The target is the DUF6174 domain-containing protein from Leptothrix ochracea.

Target sequence: MKPIHGWAFSTLLFLLTSCGGSAAPAVPPTTWPAVTDRASAGARWAALGIRSYRFTLHTTCFCLPEEDIVITVQSGSMVSAIYALSGQAVPASRVSTLVATSVEGLLALIDSAAARPAAVLNVTYHPSLGYPQSMYIDWVQNMADDEFGYTVVNLTML

Starting nanobody, numbered sequentially along its chain: QVQLVESGGGLVQPGGSLRLSCAASGFTIDDYSMAWFRQAPGKEREGVSWLAGFIGFATYVDSVKDRFTISRHNANNTVYLQMNMLKPEDTAIYYCAAKEGLGLNSDESKYKYWGQGTQVTVSS

Every structure and outcome here is a prediction, with no binding measurements behind it.

## Mutant 1: L104M

We begin in the binder's CDR3 with L104M. The leucine rests against target C61 and C63, and its backbone hydrogen-bonds to that of F62.

Predicted affinity rises, and this becomes our working design. Methionine keeps those contacts and also reaches target F148, perhaps because it is longer and more flexible. Elsewhere, the binder gains contacts with target I137 and D146, while its N105 and S106 lose hydrogen bonds.

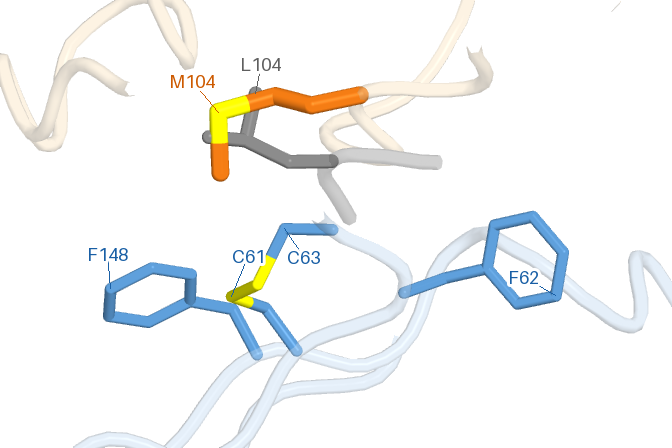
L104M, with the old side chain gray, the new one orange, and target C61, F62, C63 and F148 blue. These views use one predicted model apiece and draw its polar contacts as dashes; a bond that most other predictions lack is treated as absent in the text.

## Mutant 2: D30N and D31S

Now to CDR1, where D30N and D31S replace aspartates that each form a salt bridge with target R116.

The pair scores below the working design. N30 only grazes the arginine, and S31 makes no lasting contact. Losing the negative charge is the likely cost, though we can't say which position matters more.

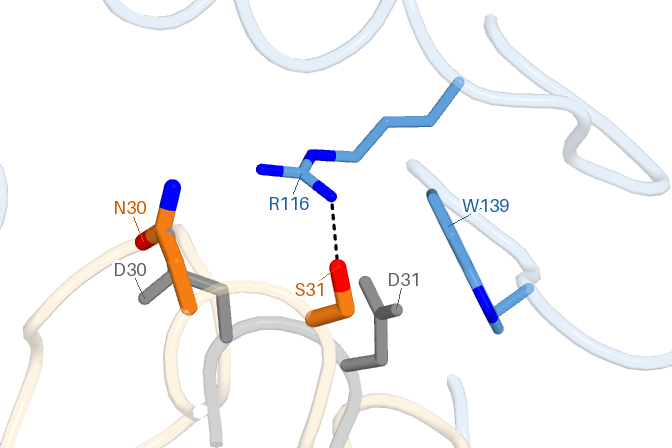
D30N and D31S beside target R116 and W139.

## Mutant 3: F57L

In CDR2, F57L changes a ring that lies against target T59, C61, L98, V99 and F148.

Predicted affinity falls sharply. Leucine keeps only F148, and the neighbouring binder residue A58 loses its backbone hydrogen bonds to target R94 and T97. Hydrophobicity alone seems insufficient here; the site appears to need a broad ring.

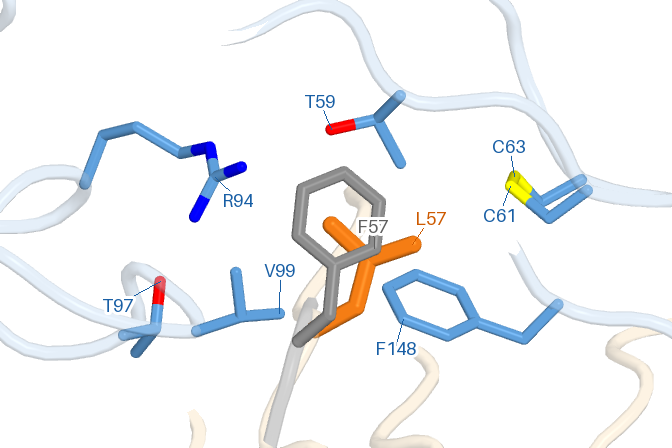
F57L among target T59, C61, R94, T97, V99 and F148.

## Mutant 4: T59V

The binder's own T59, also in CDR2, lightly brushes target C63, L64 and E66. T59V exchanges its hydroxyl for a methyl group.

This is expected to reduce affinity greatly. Valine settles against target L64, but binder M104 loses its backbone hydrogen bond to target F62. The hydroxyl may matter, although threonine's faint contacts don't explain so large a loss.

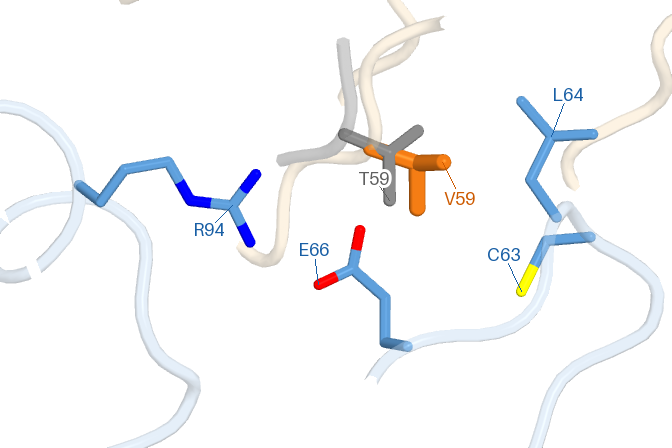
T59V near target C63, L64, E66 and R94.

## Mutant 5: I55F

What about I55F? This CDR2 isoleucine sits against target F148 and the helix residue L109.

The mutant scores far below the working design, and its position on the target becomes uncertain. A plausible reading is that the ring is too bulky for the space isoleucine occupies.

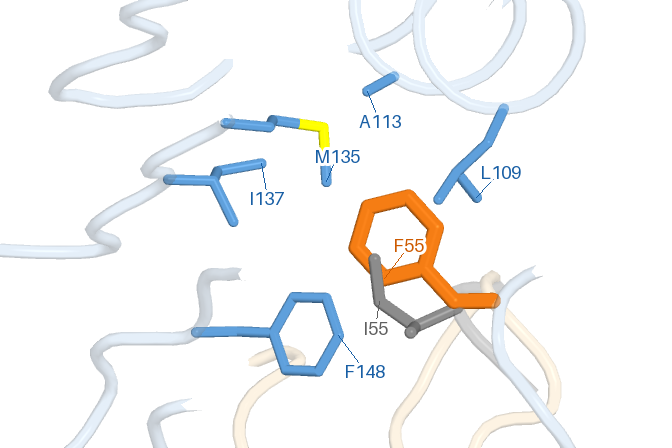
I55F with target L109, A113, M135, I137 and F148.

## Mutant 6: F57Y and E100Y

Here F57Y adds a hydroxyl to the ring lying on target T59, C61, L98, V99 and F148. With it comes E100Y, at a CDR3 glutamate that scarcely reaches target M143.

Together they are expected to enhance affinity, and we carry both forward. Y57 preserves the ring's contacts and adds a hydrogen bond to target E66. Y100 leans on target W139 and V140 and hydrogen-bonds to W139. Either substitution could help, and we can't divide the credit.

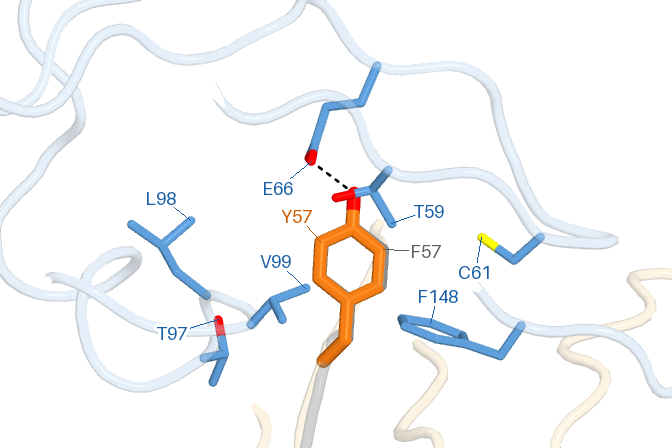
F57Y among target T59, C61, E66, L98, V99 and F148.

## Mutant 7: I55V

Next, I55V trims a carbon from the CDR2 side chain touching target L109 and F148.

Predicted affinity is essentially unchanged, so we stay with isoleucine. Valine reaches the same partners, which suggests that the extra carbon is dispensable in this setting.

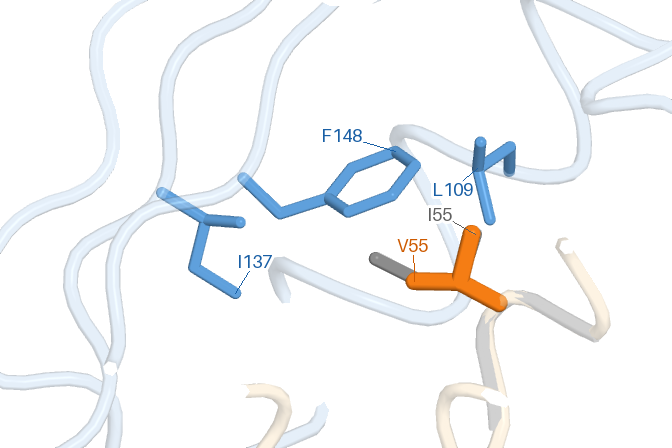
I55V beside target L109, I137 and F148.

## Mutant 8: N105S

In CDR3, N105S shortens an asparagine that contacts target F62 and hydrogen-bonds to D145.

It scores about level with the working design, and we leave it aside. Serine loses the hydrogen bond and only skims F62, so those interactions apparently contribute little overall.

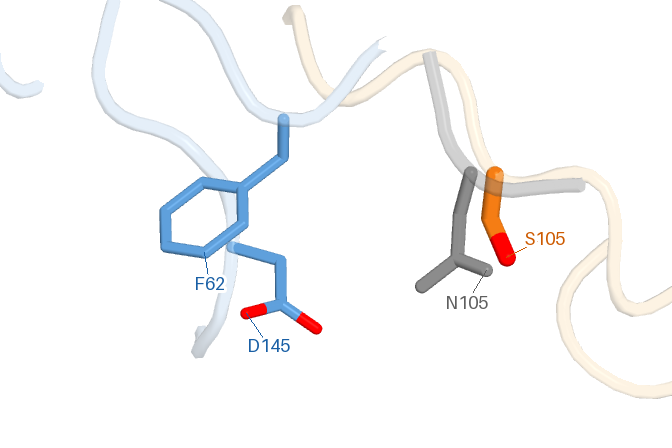
N105S beside target F62 and D145.

## Mutant 9: D30T, L102W and M104F

Now take D30T, L102W and M104F together. D30 pairs with target R116. In CDR3, L102 touches target I137 and W139 and M104 touches C61 and C63, while their backbones hydrogen-bond to D146 and F62 respectively.

Predicted affinity falls steeply, with no reliable bound arrangement to inspect. The larger rings may crowd CDR3, and threonine cannot form the salt bridge, but we can't separate these effects.

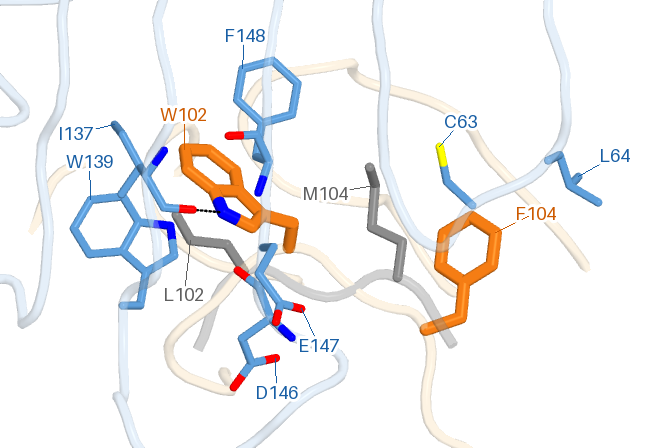
L102W and M104F near target C63, I137, W139, D146 and F148.

## Mutant 10: Y57M and N105S

Y57M replaces the tyrosine that spans target T59, C61, L98, V99 and F148 and hydrogen-bonds to E66. N105S accompanies it, at the contact with target F62 and D145.

This combination scores far below the working design and cannot be placed with confidence. Since N105S alone makes little difference, suspicion falls on Y57M. A flexible chain is probably a poor stand-in for the flat ring.

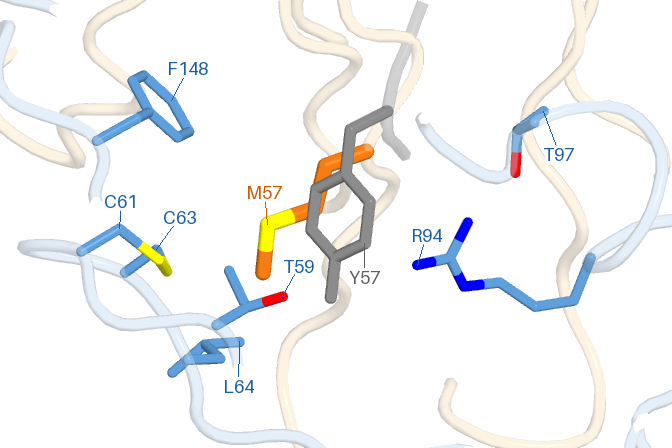
Y57M among target T59, C61, C63, T97 and F148.

## Mutant 11: Y57P

Staying with that tyrosine, and its contacts from target C61 across to V99 and F148, we try Y57P.

The substitution is expected to reduce affinity severely, and the binding geometry is unresolved. Proline removes the aromatic surface and constrains the backbone, and either could upset CDR2.

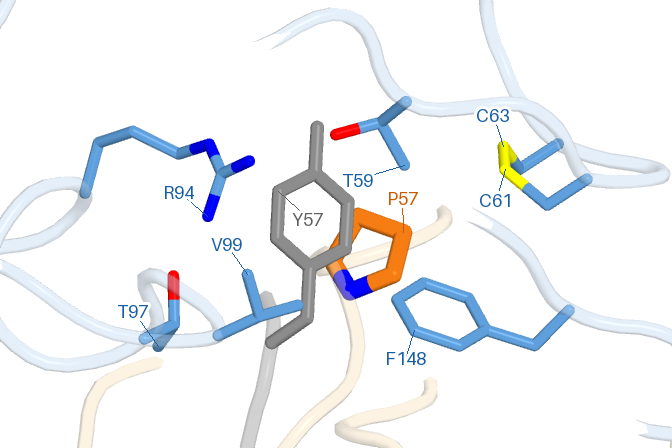
Y57P with target T59, C61, C63, V99 and F148.

## Mutant 12: A52S and G101P

A52S and G101P alter small residues with only glancing contacts: CDR2's A52 with target F148, and CDR3's G101 with target W139 and D146.

There is a large fall in predicted affinity, and no trustworthy complex emerges. The old contacts don't explain it. Perhaps the loops need a small residue at one or both positions to take their shape.

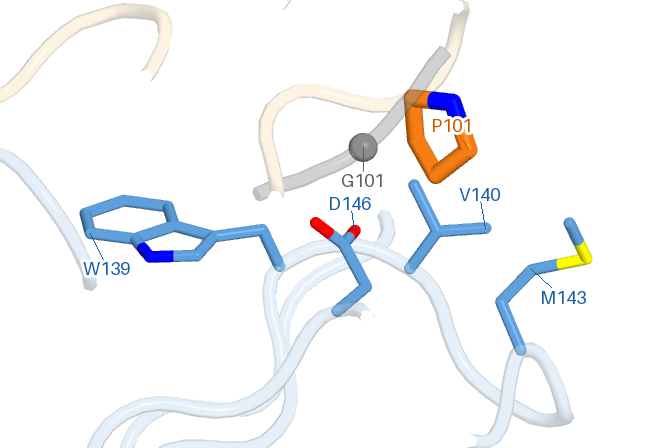
G101P near target W139, V140, M143 and D146.

## Mutant 13: F54G, N105S and S106I

Consider F54G, N105S and S106I. In CDR2, F54 covers target L109, S112, A113, R116, I137 and W139. In CDR3, N105 meets target F62 and D145, while S106 has no stable partner.

Predicted affinity rises, and all three join the working design. G54 hardly reaches R116, but binder I55 now extends to target S112 and A113. S105 hydrogen-bonds to D145, and I106 nestles against target C63 and L64. Binder Y57 gains target C63 while giving up T59, L98 and its bond to E66.

New hydrophobic contact at 106 and a resettled CDR2 may outweigh the missing ring, but we can't credit any one substitution.

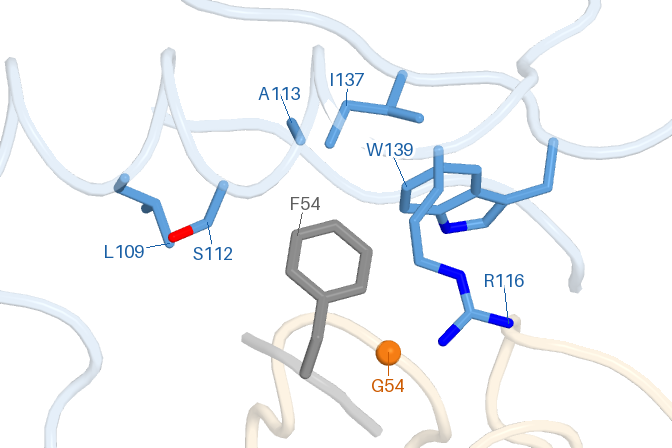
F54G beside target L109, S112, A113, R116, I137 and W139.

## Mutant 14: Y57N and G103N

Y57N changes the ring now resting on target C61, C63 and F148. G103N adds a side chain where the CDR3 backbone hydrogen-bonds to target D146.

The mutant scores far below the working design, with no dependable placement. Asparagine probably can't replace the ring's surface, and there may be little room at 103.

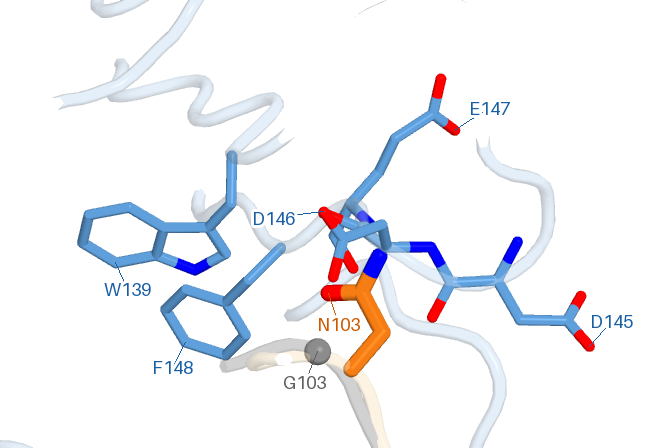
G103N laid onto the earlier design's pose, near target W139, D145, D146 and F148.

## Mutant 15: Y57T and G103D

Y57T and G103D act on the same contacts: the ring against target C61, C63 and F148, and the backbone bond to D146.

Predicted affinity falls a long way, and the complex is again uncertain. Threonine offers much less surface, and aspartate could be repelled by target D145 and D146. Either might suffice.

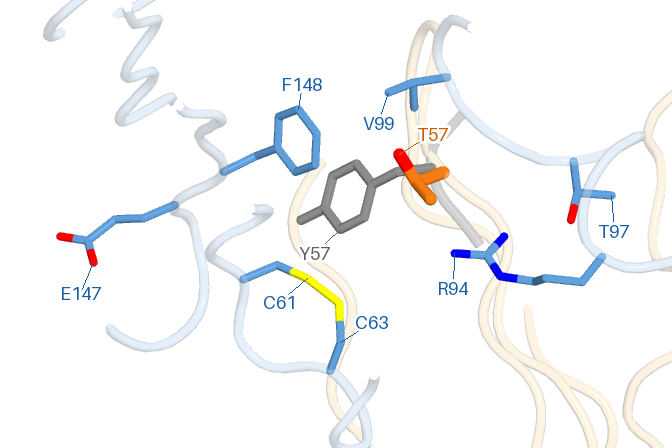
Y57T laid onto the earlier design's pose, near target C61, C63, V99 and F148.

## Mutant 16: I55V and T59M

In CDR2 we combine I55V with T59M. I55 now touches target L109, S112, A113 and F148, while binder T59 contacts target C63 and hydrogen-bonds to the backbone of L64.

The pair is expected to reduce affinity greatly, and yields no convincing bound structure. Methionine lacks threonine's hydroxyl, making it a natural suspect. But valine was tolerated only with F54 still present, so we can't clear it here.

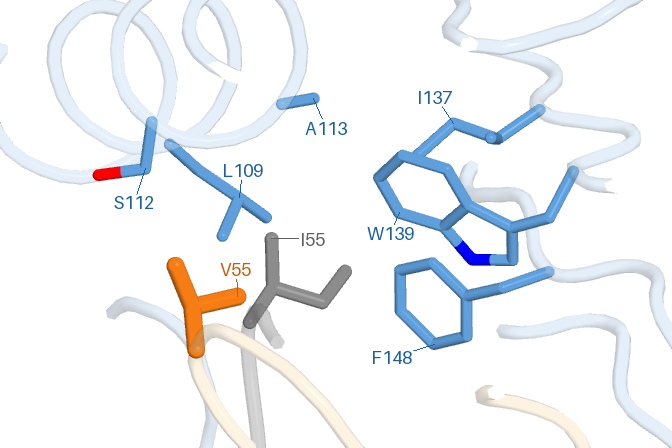
I55V laid onto the earlier design's pose, near target L109, S112, A113 and F148.

## Mutant 17: D30S, Y57M and L102F

D30S, Y57M and L102F touch every CDR. D30 has a salt bridge and a backbone hydrogen bond with target R116, Y57 meets target C61, C63 and F148, and L102 lies against target R116 and W139.

This scores far below the working design, and we can't tell how it would sit. Losing the ring at 57 fits the earlier pattern, though lost charge at 30 and added bulk at 102 may contribute.

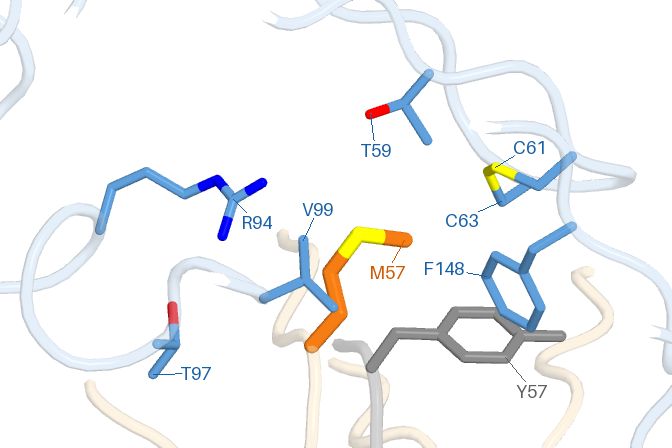
Y57M among target C61, C63, V99 and F148.

## Mutant 18: L102V

L102V shortens the CDR3 leucine lying against target R116 and W139.

Predicted affinity falls heavily, leaving the binding mode in doubt. Valine may be too short to reach those partners, or its branching close to the backbone may distort the loop.

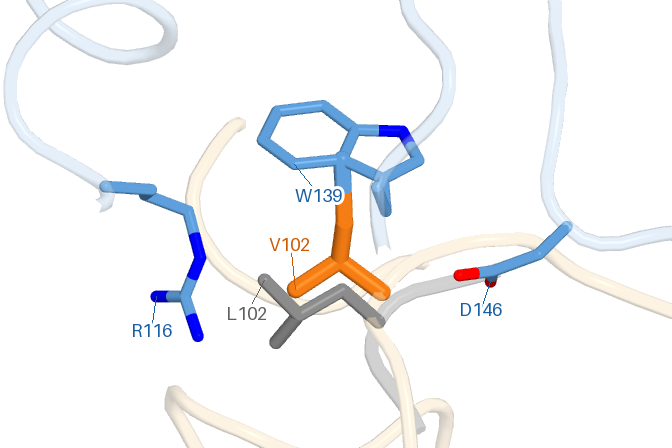
L102V beside target R116, W139 and D146.

## What this target wants

Our best design carries F54G, F57Y, E100Y, L104M, N105S and S106I. It scores far above the start in predicted affinity, and its interface is modelled with confidence.

Final sequence: QVQLVESGGGLVQPGGSLRLSCAASGFTIDDYSMAWFRQAPGKEREGVSWLAGGIGYATYVDSVKDRFTISRHNANNTVYLQMNMLKPEDTAIYYCAAKYGLGMSIDESKYKYWGQGTQVTVSS

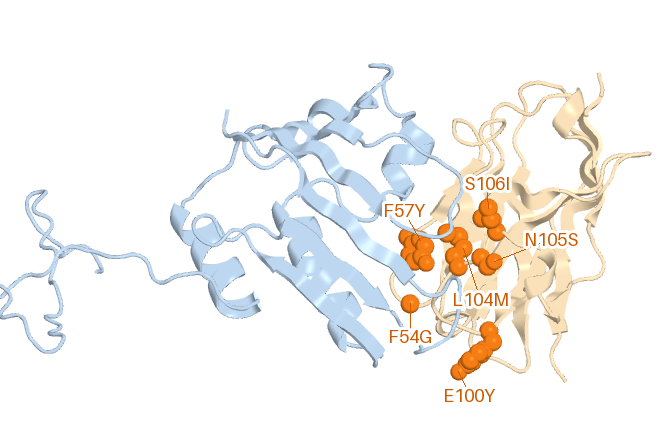
The final complex, with the target pale blue, the binder pale orange and the side chains that differ from the start as orange spheres.

So what do the predictions favor? In CDR2, they favor an aromatic ring at 57 against target C61, C63 and F148, a branched aliphatic residue at 55 against L109 and F148, and threonine at 59 beside L64.

In CDR3, they favor leucine at 102 against target W139, and methionine at 104 by C63. Tyrosine at 100, serine at 105 and isoleucine at 106, like CDR2's glycine at 54, appear in improvements only as parts of combinations. Around this core, acidic residues at 30 and 31 pair with target R116, and binder K110 pairs with target D145. The framework also meets target L64 and the stretch from P91 to T97, though those contacts are untested.

The predictions argue against losing the ring at 57, putting a ring at 55, replacing the threonine at 59, shortening 102 or neutralizing the CDR1 aspartates together. More tentatively, because the evidence comes from combined substitutions, they favor keeping alanine at 52 and glycine at 101 and 103.